The binder covered an exposed β-strand of the target, the loops at either end of it and part of a nearby helix. The target was a molybdopterin-guanine dinucleotide biosynthesis protein B (MobB) domain-containing protein from Acidobacteriota, and the binder was a 63-residue miniprotein. All structures and effects on binding were computational judgments from a model of the interface, not measurements.

Target sequence: MRQIVVGGHTRNIGKTTLVAGLIRELEPLGWTAVKITQYGHGICSLDGEPCGCAPREHAFVLTEELDAAGASDTSRLLAAGARRSLWLRVREGQLAPALPLLRKALARDEWVIFESNSIMEFVEPDLYIAVLDPSRSDFKDSSRKFLDRVDAFVAAESRAGRMAWPDAAWRPRAGVPQFFLPRAGTLTPEICRFVRSKLDLPEAGVVSGLRAPLAEKRSSRVRTE

Starting binder sequence: MASYILVYLGGKPIPIEAIDSKEDLEEAKRLQERYKVLAFDDDEFKYDREEILKAIDEAIAKF

Backbone model:
């Protein structure tokens, strides 16, 4: 199983837009998207569903979105070309008990992308991207916990004044790239090359007729000797 | 336990017989048409979406 995790420290900061962009860029791979929503008592559903009963009586619910025409985040990911778009709603602190059933639901999936920070406690993904709004200082301790494992930071280009990190602990370590995502969510070539490199995938369009890699042979071993 | 149909309503699976209103049955139908429920925190849950939708329609028809 190959895994991307897209995290961020607040709601509505472009996580779903980046996930949708990655799915569109890598659509032939057949991604299963998993949005993980943790909530406490009193937080209403993002989709307008009643929030009171489910969080109190069940530790988690795992659903598959079937409506690609809807306005929800899970509908957007399905419309972007995800093979499946899953939503895990989990009571705060109850993600660990949900993992066996989530893993069972994903047992046949080769390519999985998570919209979550908290899943980082339980997985070692091939790629972990943090979406940030550097104009905000409202990040959670859970986001700080995994900061050392971030492979790239992404910010919305419409907020593209110099990234002013809220404190020194959030400052990227040397060698961790920072990208800007256009508001429309179209990935730049720079982001696409980075992601494909991290997943050991060829560049998009590289196998065009401009090169003759087939003449160099694929069935032979390294030529020396 | 008796064999019974569970429907997704209020973020949880409940027996269809526990639903006393046509409005709640209609909401359960909308949720089952939009979502496939894969798991709850009950590892014995089994889901047959077509069977569930048929049972909801039969229950609605009794109102």
């Amino acid at each position: 199983m190959r895994q991307i995790v897209v995290g961020g420290h607040t709601r509505n900061i472009g996580k779903t837009t980046l996930v949708a962009g990655l799915i569109r860029e890598l659509e032939p791979l057949g991604w299963t998207a998993v949005k993980i929503t943790q909530y406490g008592h009193g937080i209403c559903s993002l989709d307008g569903e009643p929030c009171g009963c489910a969080p109190r009586e069940h530790a988690f619910v795992l659903t598959e979105e079937l409506d690609a025409a809807g306005a929800s985040d899970t509908s957007r990911l399905l419309a972007a070309g995800a093979r499946r778009s899953l939503w895990l709603r989990v009571r705060e602190g109850q993600l660990a008990p949900a993992l066996p059933l989530l893993r069972k639901a994903l047992a046949r999936d080769e390519w999985v992308i998570f919209e979550s920070n908290s899943i980082m406690e339980f997985v070692e993904p091939d790629l972990y991207i943090a979406v940030l709004d550097p104009s905000r200082s409202d990040f959670k301790d859970s986001s700080r916990k995994f900061l050392d494992r971030v492979d790239a930071f992404v910010a919305a280009e419409s907020r593209a004044g110099r990234m002013a990190w809220p404190d020194a602990a959030w400052r990227p370590r040397a060698g961790v790239p920072q990208f800007f995502l256009p508001r429309a969510g179209t990935l730049t070539p720079e982001i696409c090359r980075f992601v494909r490199s991290k997943l050991d995938l060829p560049e998009a369009g590289v196998v065009s007729g401009l090169r003759a890699p087939l003449a160099e042979k694929r069935s032979s071993r390294v030529r020396t000797e | 336990m008796a064999s019974y149909i569970l429907v997704y309503l209020g973020g949880k699976p409940i027996p269809i017989e526990a639903i006393d209103s046509k409005e709640d049955l209609e909401e359960a139908k909308r949720l089952q048409e939009r979502y496939k429920v894969l798991a709850f925190d009950d590892d014995e849950f089994k889901y047959d979406r077509e069977e569930i939708l048929k049972a909801i329609d039969e229950a609605i028809a009794k109102f």

In the starting model, the binder's third strand paired with the target strand through backbone hydrogen bonds, from Lys36 to target Glu64 and from Leu38 and Ala39 to target Leu62. Binder Arg34 formed a salt bridge with target Glu65 at one end, and binder Asp41 hydrogen-bonded to target His58 at the other. Each design was made from, and compared with, the best sequence so far, termed the baseline. All substitutions were in the binder.

Glu33Gly reduced predicted binding and was not kept. The glutamate, in the first helix, had only grazed target Leu66, yet the variant could not be placed on the target with confidence. So small a contact hardly explained the result; glycine may instead have loosened the helix just before the pairing strand.

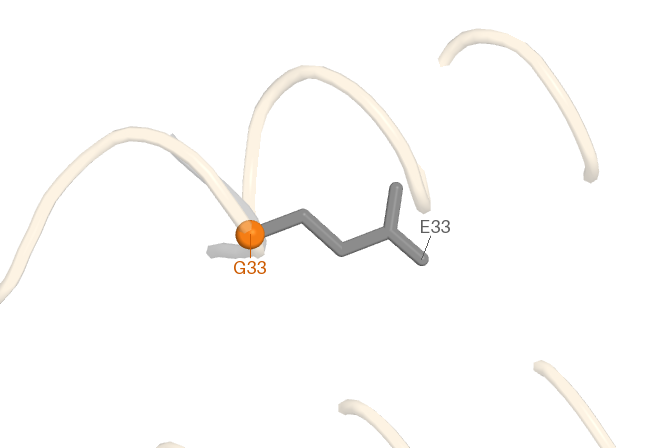
Glu33Gly, with the old side chain in gray and the new in orange; target residues, blue in these close-ups, were too distant to be drawn here. These views use one predicted model apiece and draw its polar contacts as dashes; some don't hold up in repeat predictions, and the text doesn't count them.

A design combining Tyr35Lys, Val37Lys, Asp41Val and Arg49Ile ranked lower than the baseline and was discarded. In the third strand, Tyr35 had rested against target Thr63 and Glu65, and Val37 had brushed Leu62 and Thr63. Asp41, in the following loop, had hydrogen-bonded to target His58 and the backbone of Ala59, while Arg49 in the second helix had met target Leu66. No reliable binding mode emerged. Valine cannot reproduce the hydrogen bonds of a carboxylate, which may have contributed, but the four effects could not be separated.

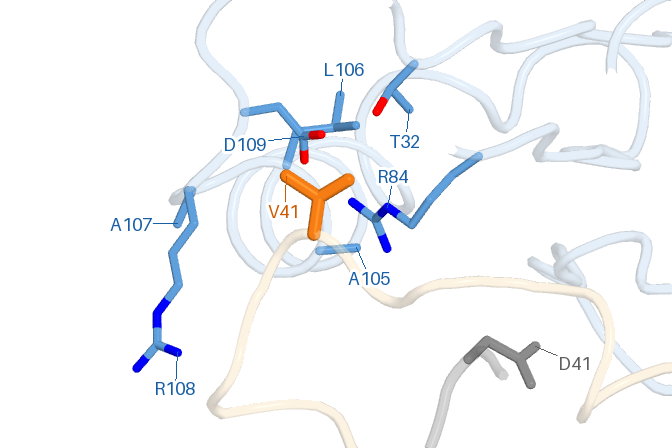
Asp41Val, with the variant superimposed on the baseline pose and target residues including Arg84, Ala105 and Arg108 drawn.

Gly10Lys, Pro13Phe, Phe40Tyr and Phe63Leu together improved predicted binding, and this design became the baseline. In the second strand, Pro13 had contacted target His58; Phe13 lay against both His58 and Val61 and added a backbone hydrogen bond to His58. Unlike proline, phenylalanine offers a backbone NH and a broad aromatic face, making it a plausible, though unproven, source of the gain. Tyr40 preserved the third strand's contacts with the same target residues, whereas loop residues Lys10 and Leu63 had no persistent partner. Elsewhere, binder Glu44 gained a salt bridge to target Lys104, and binder Asp41 lost its packing with target Phe60.

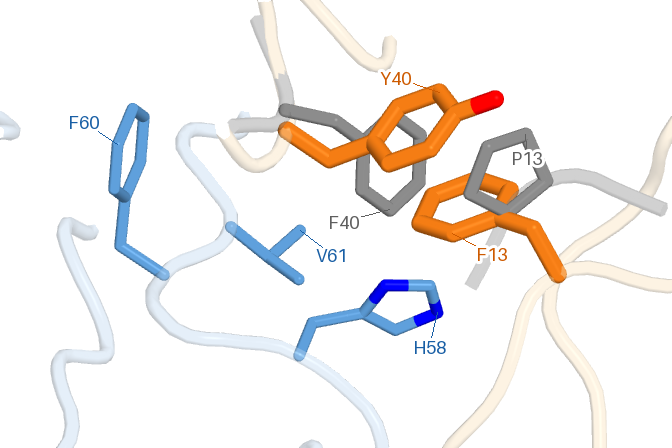
Phe40Tyr and Pro13Phe beside target His58, Phe60 and Val61.

Arg34Glu was predicted to be harmful, so the arginine stayed. From the end of the first helix, it had made a salt bridge with target Glu65, a hydrogen bond to Ser72 and a backbone pairing with Leu66. The glutamate variant had no dependable placement. Reversing the charge beside target Glu65 and Asp67 probably turned attraction into repulsion.

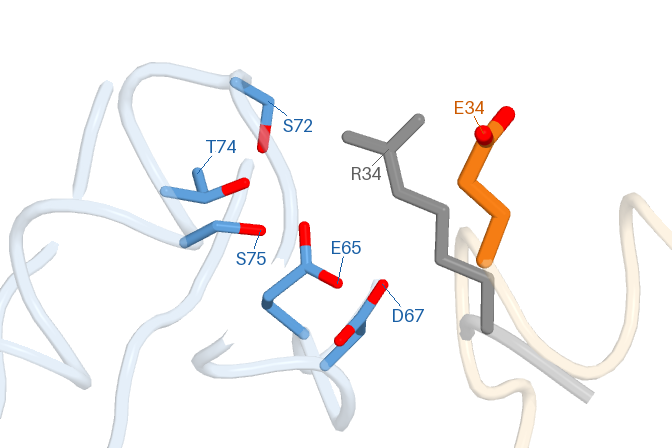
Arg34Glu, superimposed on the baseline pose, with target Glu65, Asp67, Ser72, Thr74 and Ser75.

The design carrying Asp43Glu and Ile52Val scored above the baseline, and both substitutions were carried forward. Loop position 43 kept its charge and its marginal contact with target Leu101, while position 52 in the second helix made no lasting target contact in either form. The contacts did not explain the improvement.

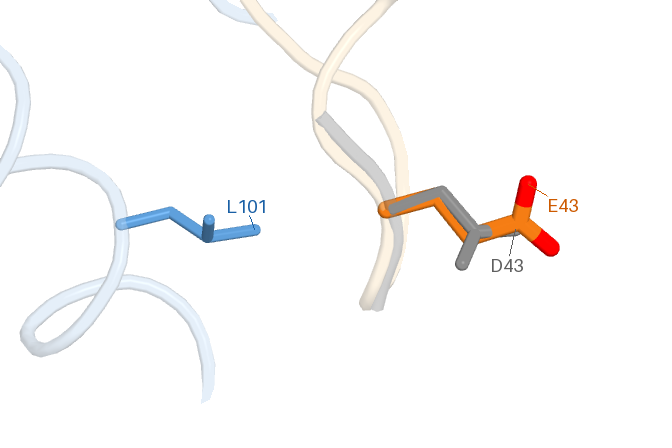
Asp43Glu near target Leu101.

With Lys10Glu, Arg34Lys and Asp41Pro, predicted binding was greatly reduced, and the baseline stood. The binder shifted on the target. Lys34 retained the backbone bond to target Leu66 and touched Asp67, but lost the salt bridge to Glu65 and the hydrogen bond to Ser72. Pro41 sat against target His58, Ala59 and Phe60 without the hydrogen bonds that aspartate had made to them. Position 10 remained free of steady contacts, while binder Tyr8 and Lys12 parted from target Pro55 and Glu57, and binder Phe13 lost its hydrogen bond. Weaker polar anchoring at both ends of the pairing strand was a likely cause.

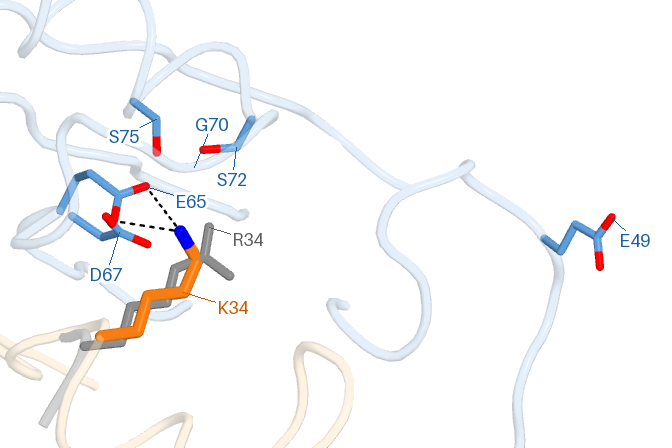
Arg34Lys among target residues including Glu65, Asp67, Ser72 and Ser75.

The combination of Lys36Ser, Ala39Leu and Arg49Leu ranked far lower and was dropped. Lys36 and Ala39 had both taken part in strand pairing, with Ala39 facing target Leu101, and Lys36 and Arg49 had lain against target Leu66. The variant's position was too uncertain to assign contacts. Leucine may have been too bulky for the space that alanine filled, and serine too short to cover Leu66, although neither was tested alone.

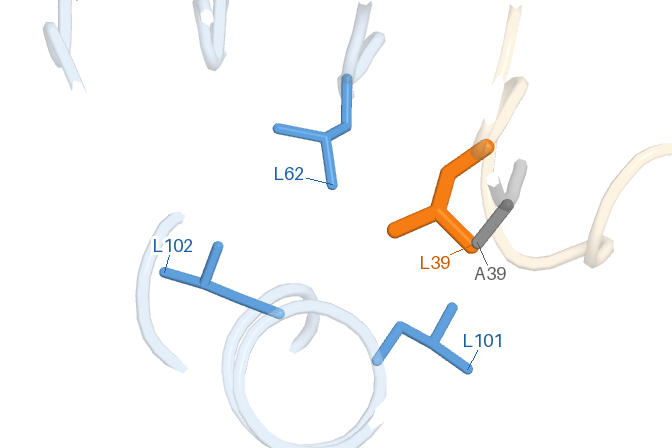
Ala39Leu with target Leu62, Leu101 and Leu102.

Lys36Met, Leu38Pro, Glu43Leu and Glu44Val were jointly predicted to be very harmful, and none was retained. Leu38 had bonded to the backbone of target Leu62 and nestled against Leu62 and Leu86. Proline lacks an amide hydrogen and fits poorly in a β-strand, so it may have disrupted the pairing. Val44 also removed the charge that had paired with target Lys104. No credible complex was obtained, leaving the share of each substitution unresolved.

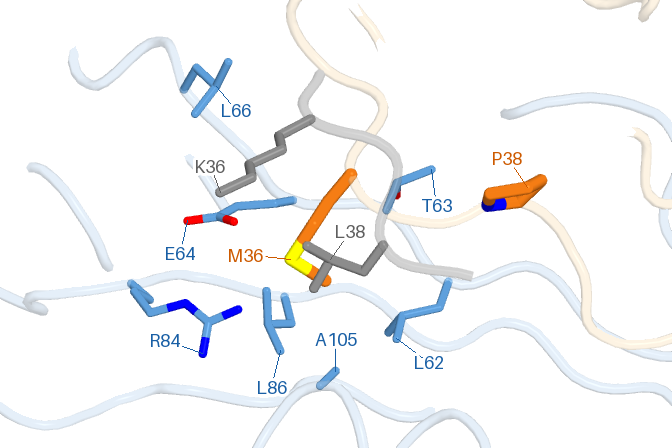
Lys36Met and Leu38Pro with target residues including Leu62, Glu64, Leu66 and Leu86.

A design with Tyr8Phe, Lys12His, Phe13Gln and Glu43Met scored far below the baseline and was set aside. In the first strand, position 8 exchanged target Pro55 for Leu46 and Val61. His12 lost the lysine's contact with target Glu57 and only skimmed Cys53 and Ala54. Gln13 kept a faint contact with target His58 but neither the hydrogen bond nor the Val61 contact, and position 43 stayed peripheral. The second strand's loss of a positive charge and an aromatic ring offered a reasonable explanation.

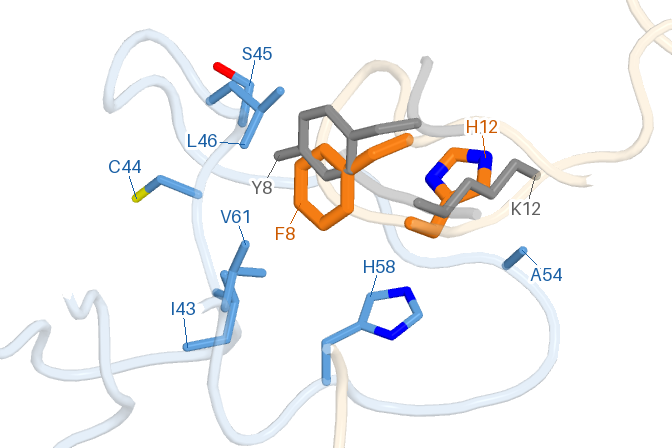
Tyr8Phe and Lys12His with target residues including Leu46, Ala54, His58 and Val61.

Ala18Glu left predicted binding essentially unchanged and was not adopted. Neither side chain at this loop position engaged the target, which probably explained the tolerance. A backbone hydrogen bond appeared between binder Gly11 and target Arg56, without evident benefit.

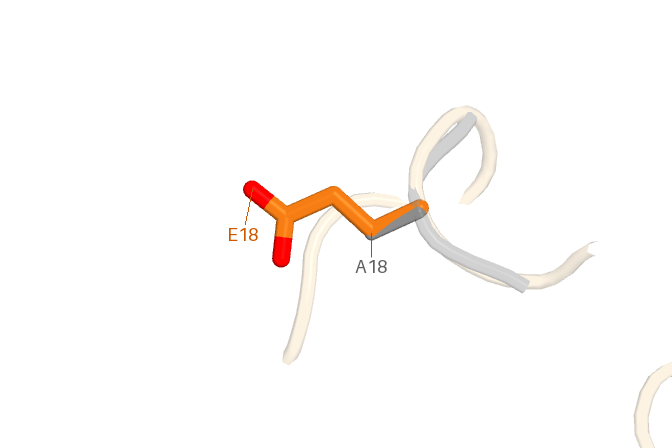
Ala18Glu, with no target residue near enough to be drawn.

Predicted binding was sharply reduced by Lys12Thr, Val37Leu and Asp42His, which were not kept. Thr12 gave up target Glu57 for glancing contacts with Ala54, Pro55 and His58, and binder Tyr8 lost its contact with Pro55. Leu37 stayed at the margin of the target strand, and His42 lost the aspartate's slight contacts with target Phe60 and Leu101. Added packing by binder Leu38 and Ala39 did not compensate. The result again suggested a role for lysine near target Glu57, without isolating it.

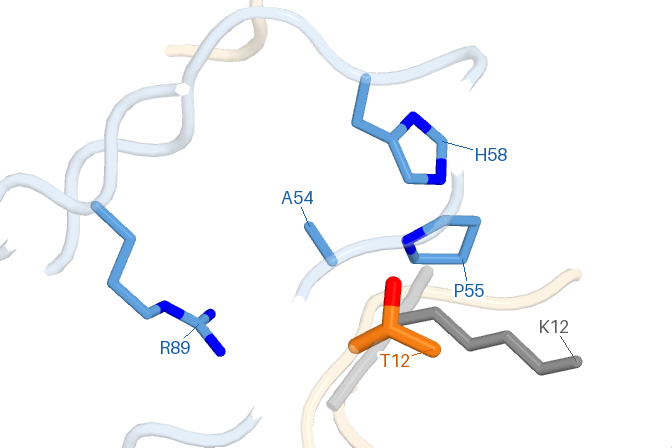
Lys12Thr, with the earlier binder superimposed on the new pose, beside target Ala54, Pro55, His58 and Arg89.

Gln32His, Glu33Lys and Lys54Arg were predicted to be helpful as a group and entered the baseline. Of these helical positions, only 33 reached the target, grazing Leu66 both before and after. Replacing a negative charge with a positive one may have suited the acidic target stretch of Glu64, Glu65 and Asp67, but no new contact accounted for the gain.

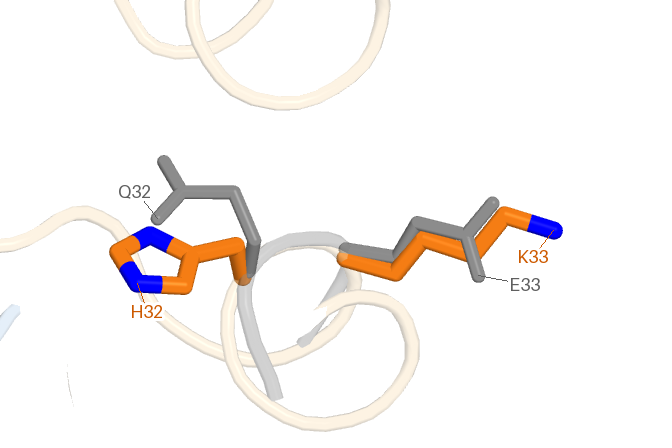
Glu33Lys and Gln32His, with no target residue within drawing range.

Lys46Gly ranked far lower than the baseline, and the lysine was retained. This loop position had no stable target contact in either design. Binder Tyr8 lost target Pro55, while binder Leu38 gained contacts with target Thr63 and Glu64. These changes did not readily explain so large an effect; glycine may have made the loop after the pairing strand too flexible.

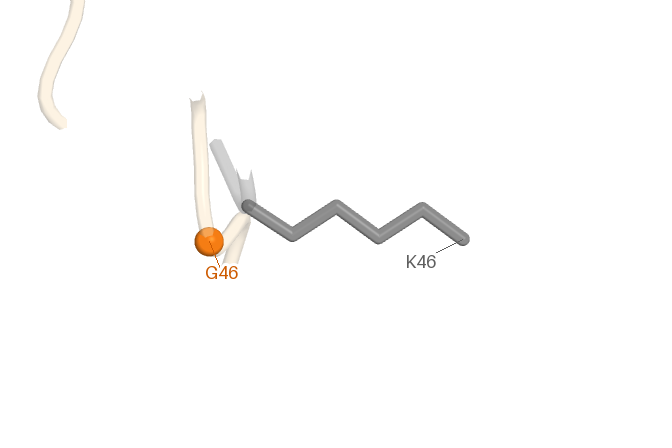
Lys46Gly, with no target residue close enough to appear.

Taken together, Tyr8Trp, Lys10Asn, Glu44Trp and Arg49Met were predicted to be harmless but offered no clear gain, so the baseline remained. Trp8 kept target Pro55 and added Val61, Asn10 lightly touched target Gly52 and Arg56, and Met49 covered target Leu66 as arginine had. Trp44 traded the salt bridge for packing against target Leu101, Lys104 and Ala105. Binder Arg34 also gained contacts with target Asp67 and Ser75. The added nonpolar surface may have offset the lost charge pair.

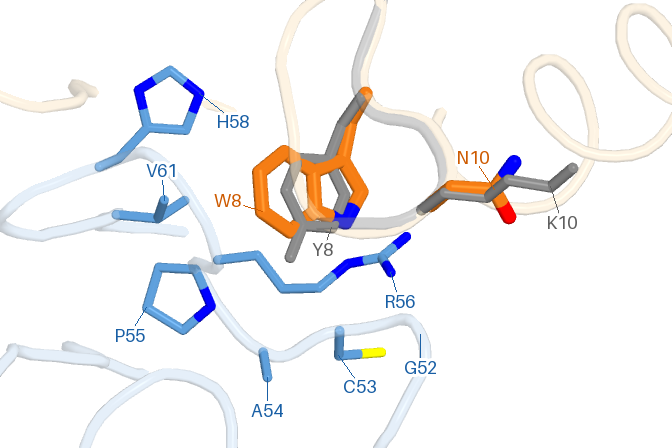
Tyr8Trp and Lys10Asn with target residues including Gly52, Pro55, Arg56 and Val61.

Val37Ala with Tyr40Gly scored far below the baseline and was rejected. Both trimmed the third strand, where Val37 had made only light contact with target Leu62 and Thr63 but Tyr40 had lain against His58 and Val61. The variant found no well-defined position. Losing the ring and placing glycine in a strand were plausible causes, though an effect of Ala37 could not be excluded.

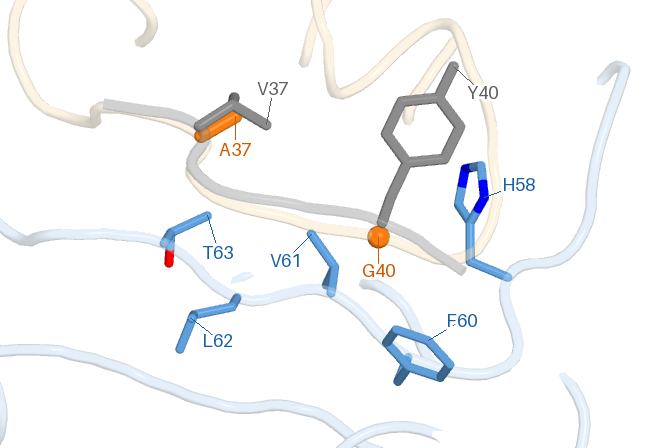
Tyr40Gly and Val37Ala with target His58, Phe60, Val61, Leu62 and Thr63.

Leu6Pro ranked higher and was incorporated into the baseline. This first-strand position had no sustained target contact as either residue, and the only contact gained lay elsewhere, between binder Arg34 and target Asp67. Proline usually disfavors strands, and the contacts gave no clear reason for its benefit here.

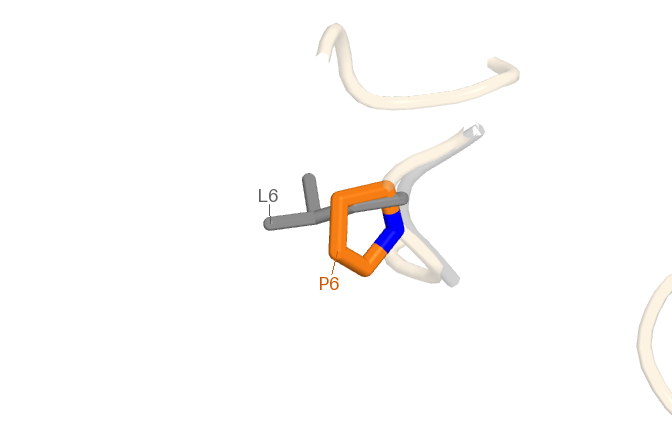
Leu6Pro, with no target residue near enough to be shown.

This design was the best overall, ranking far higher than the starting binder, and its interface was predicted with confidence. It carried Leu6Pro, Gly10Lys, Pro13Phe, Gln32His, Glu33Lys, Phe40Tyr, Asp43Glu, Ile52Val, Lys54Arg and Phe63Leu.

Final binder sequence: MASYIPVYLKGKFIPIEAIDSKEDLEEAKRLHKRYKVLAYDDEEFKYDREEVLRAIDEAIAKL

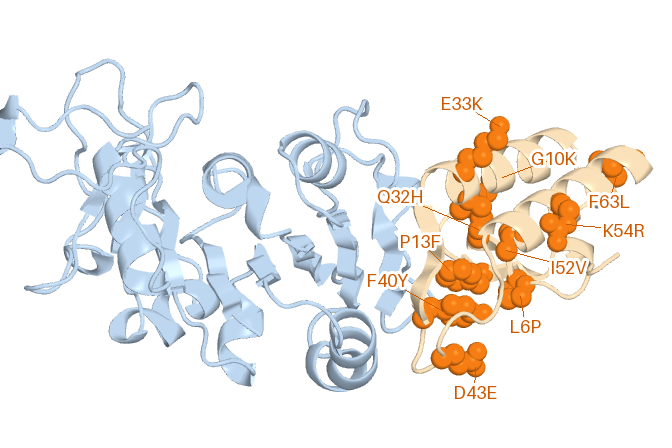
The whole final complex, with the target in pale blue, the binder in pale orange and side chains that differ from the start as orange spheres.

Overall, the predictions favored a binder strand paired with target Leu62 and Glu64 through positions 36, 38 and 39, with leucine at 38 against target Leu86 and a small alanine at 39 facing target Leu101. They favored polar anchors at both ends: Arg34 for target Glu65 and Ser72, and Asp41 for target His58 and the adjacent backbone. Aromatic residues at binder positions 13 and 40 suited target His58 and Val61, binder Tyr35 covered target Thr63 and Glu65, and binder Lys12 complemented target Glu57, although most of these preferences were inferred from combined substitutions. Binder positions 8, 44 and 49 accepted other large side chains in one combination. The predictions argued against a negative charge at 34 and glycine at 33 or 46 and, less directly, against proline at 38 or 41, added bulk at 39 and removal of the ring at 40.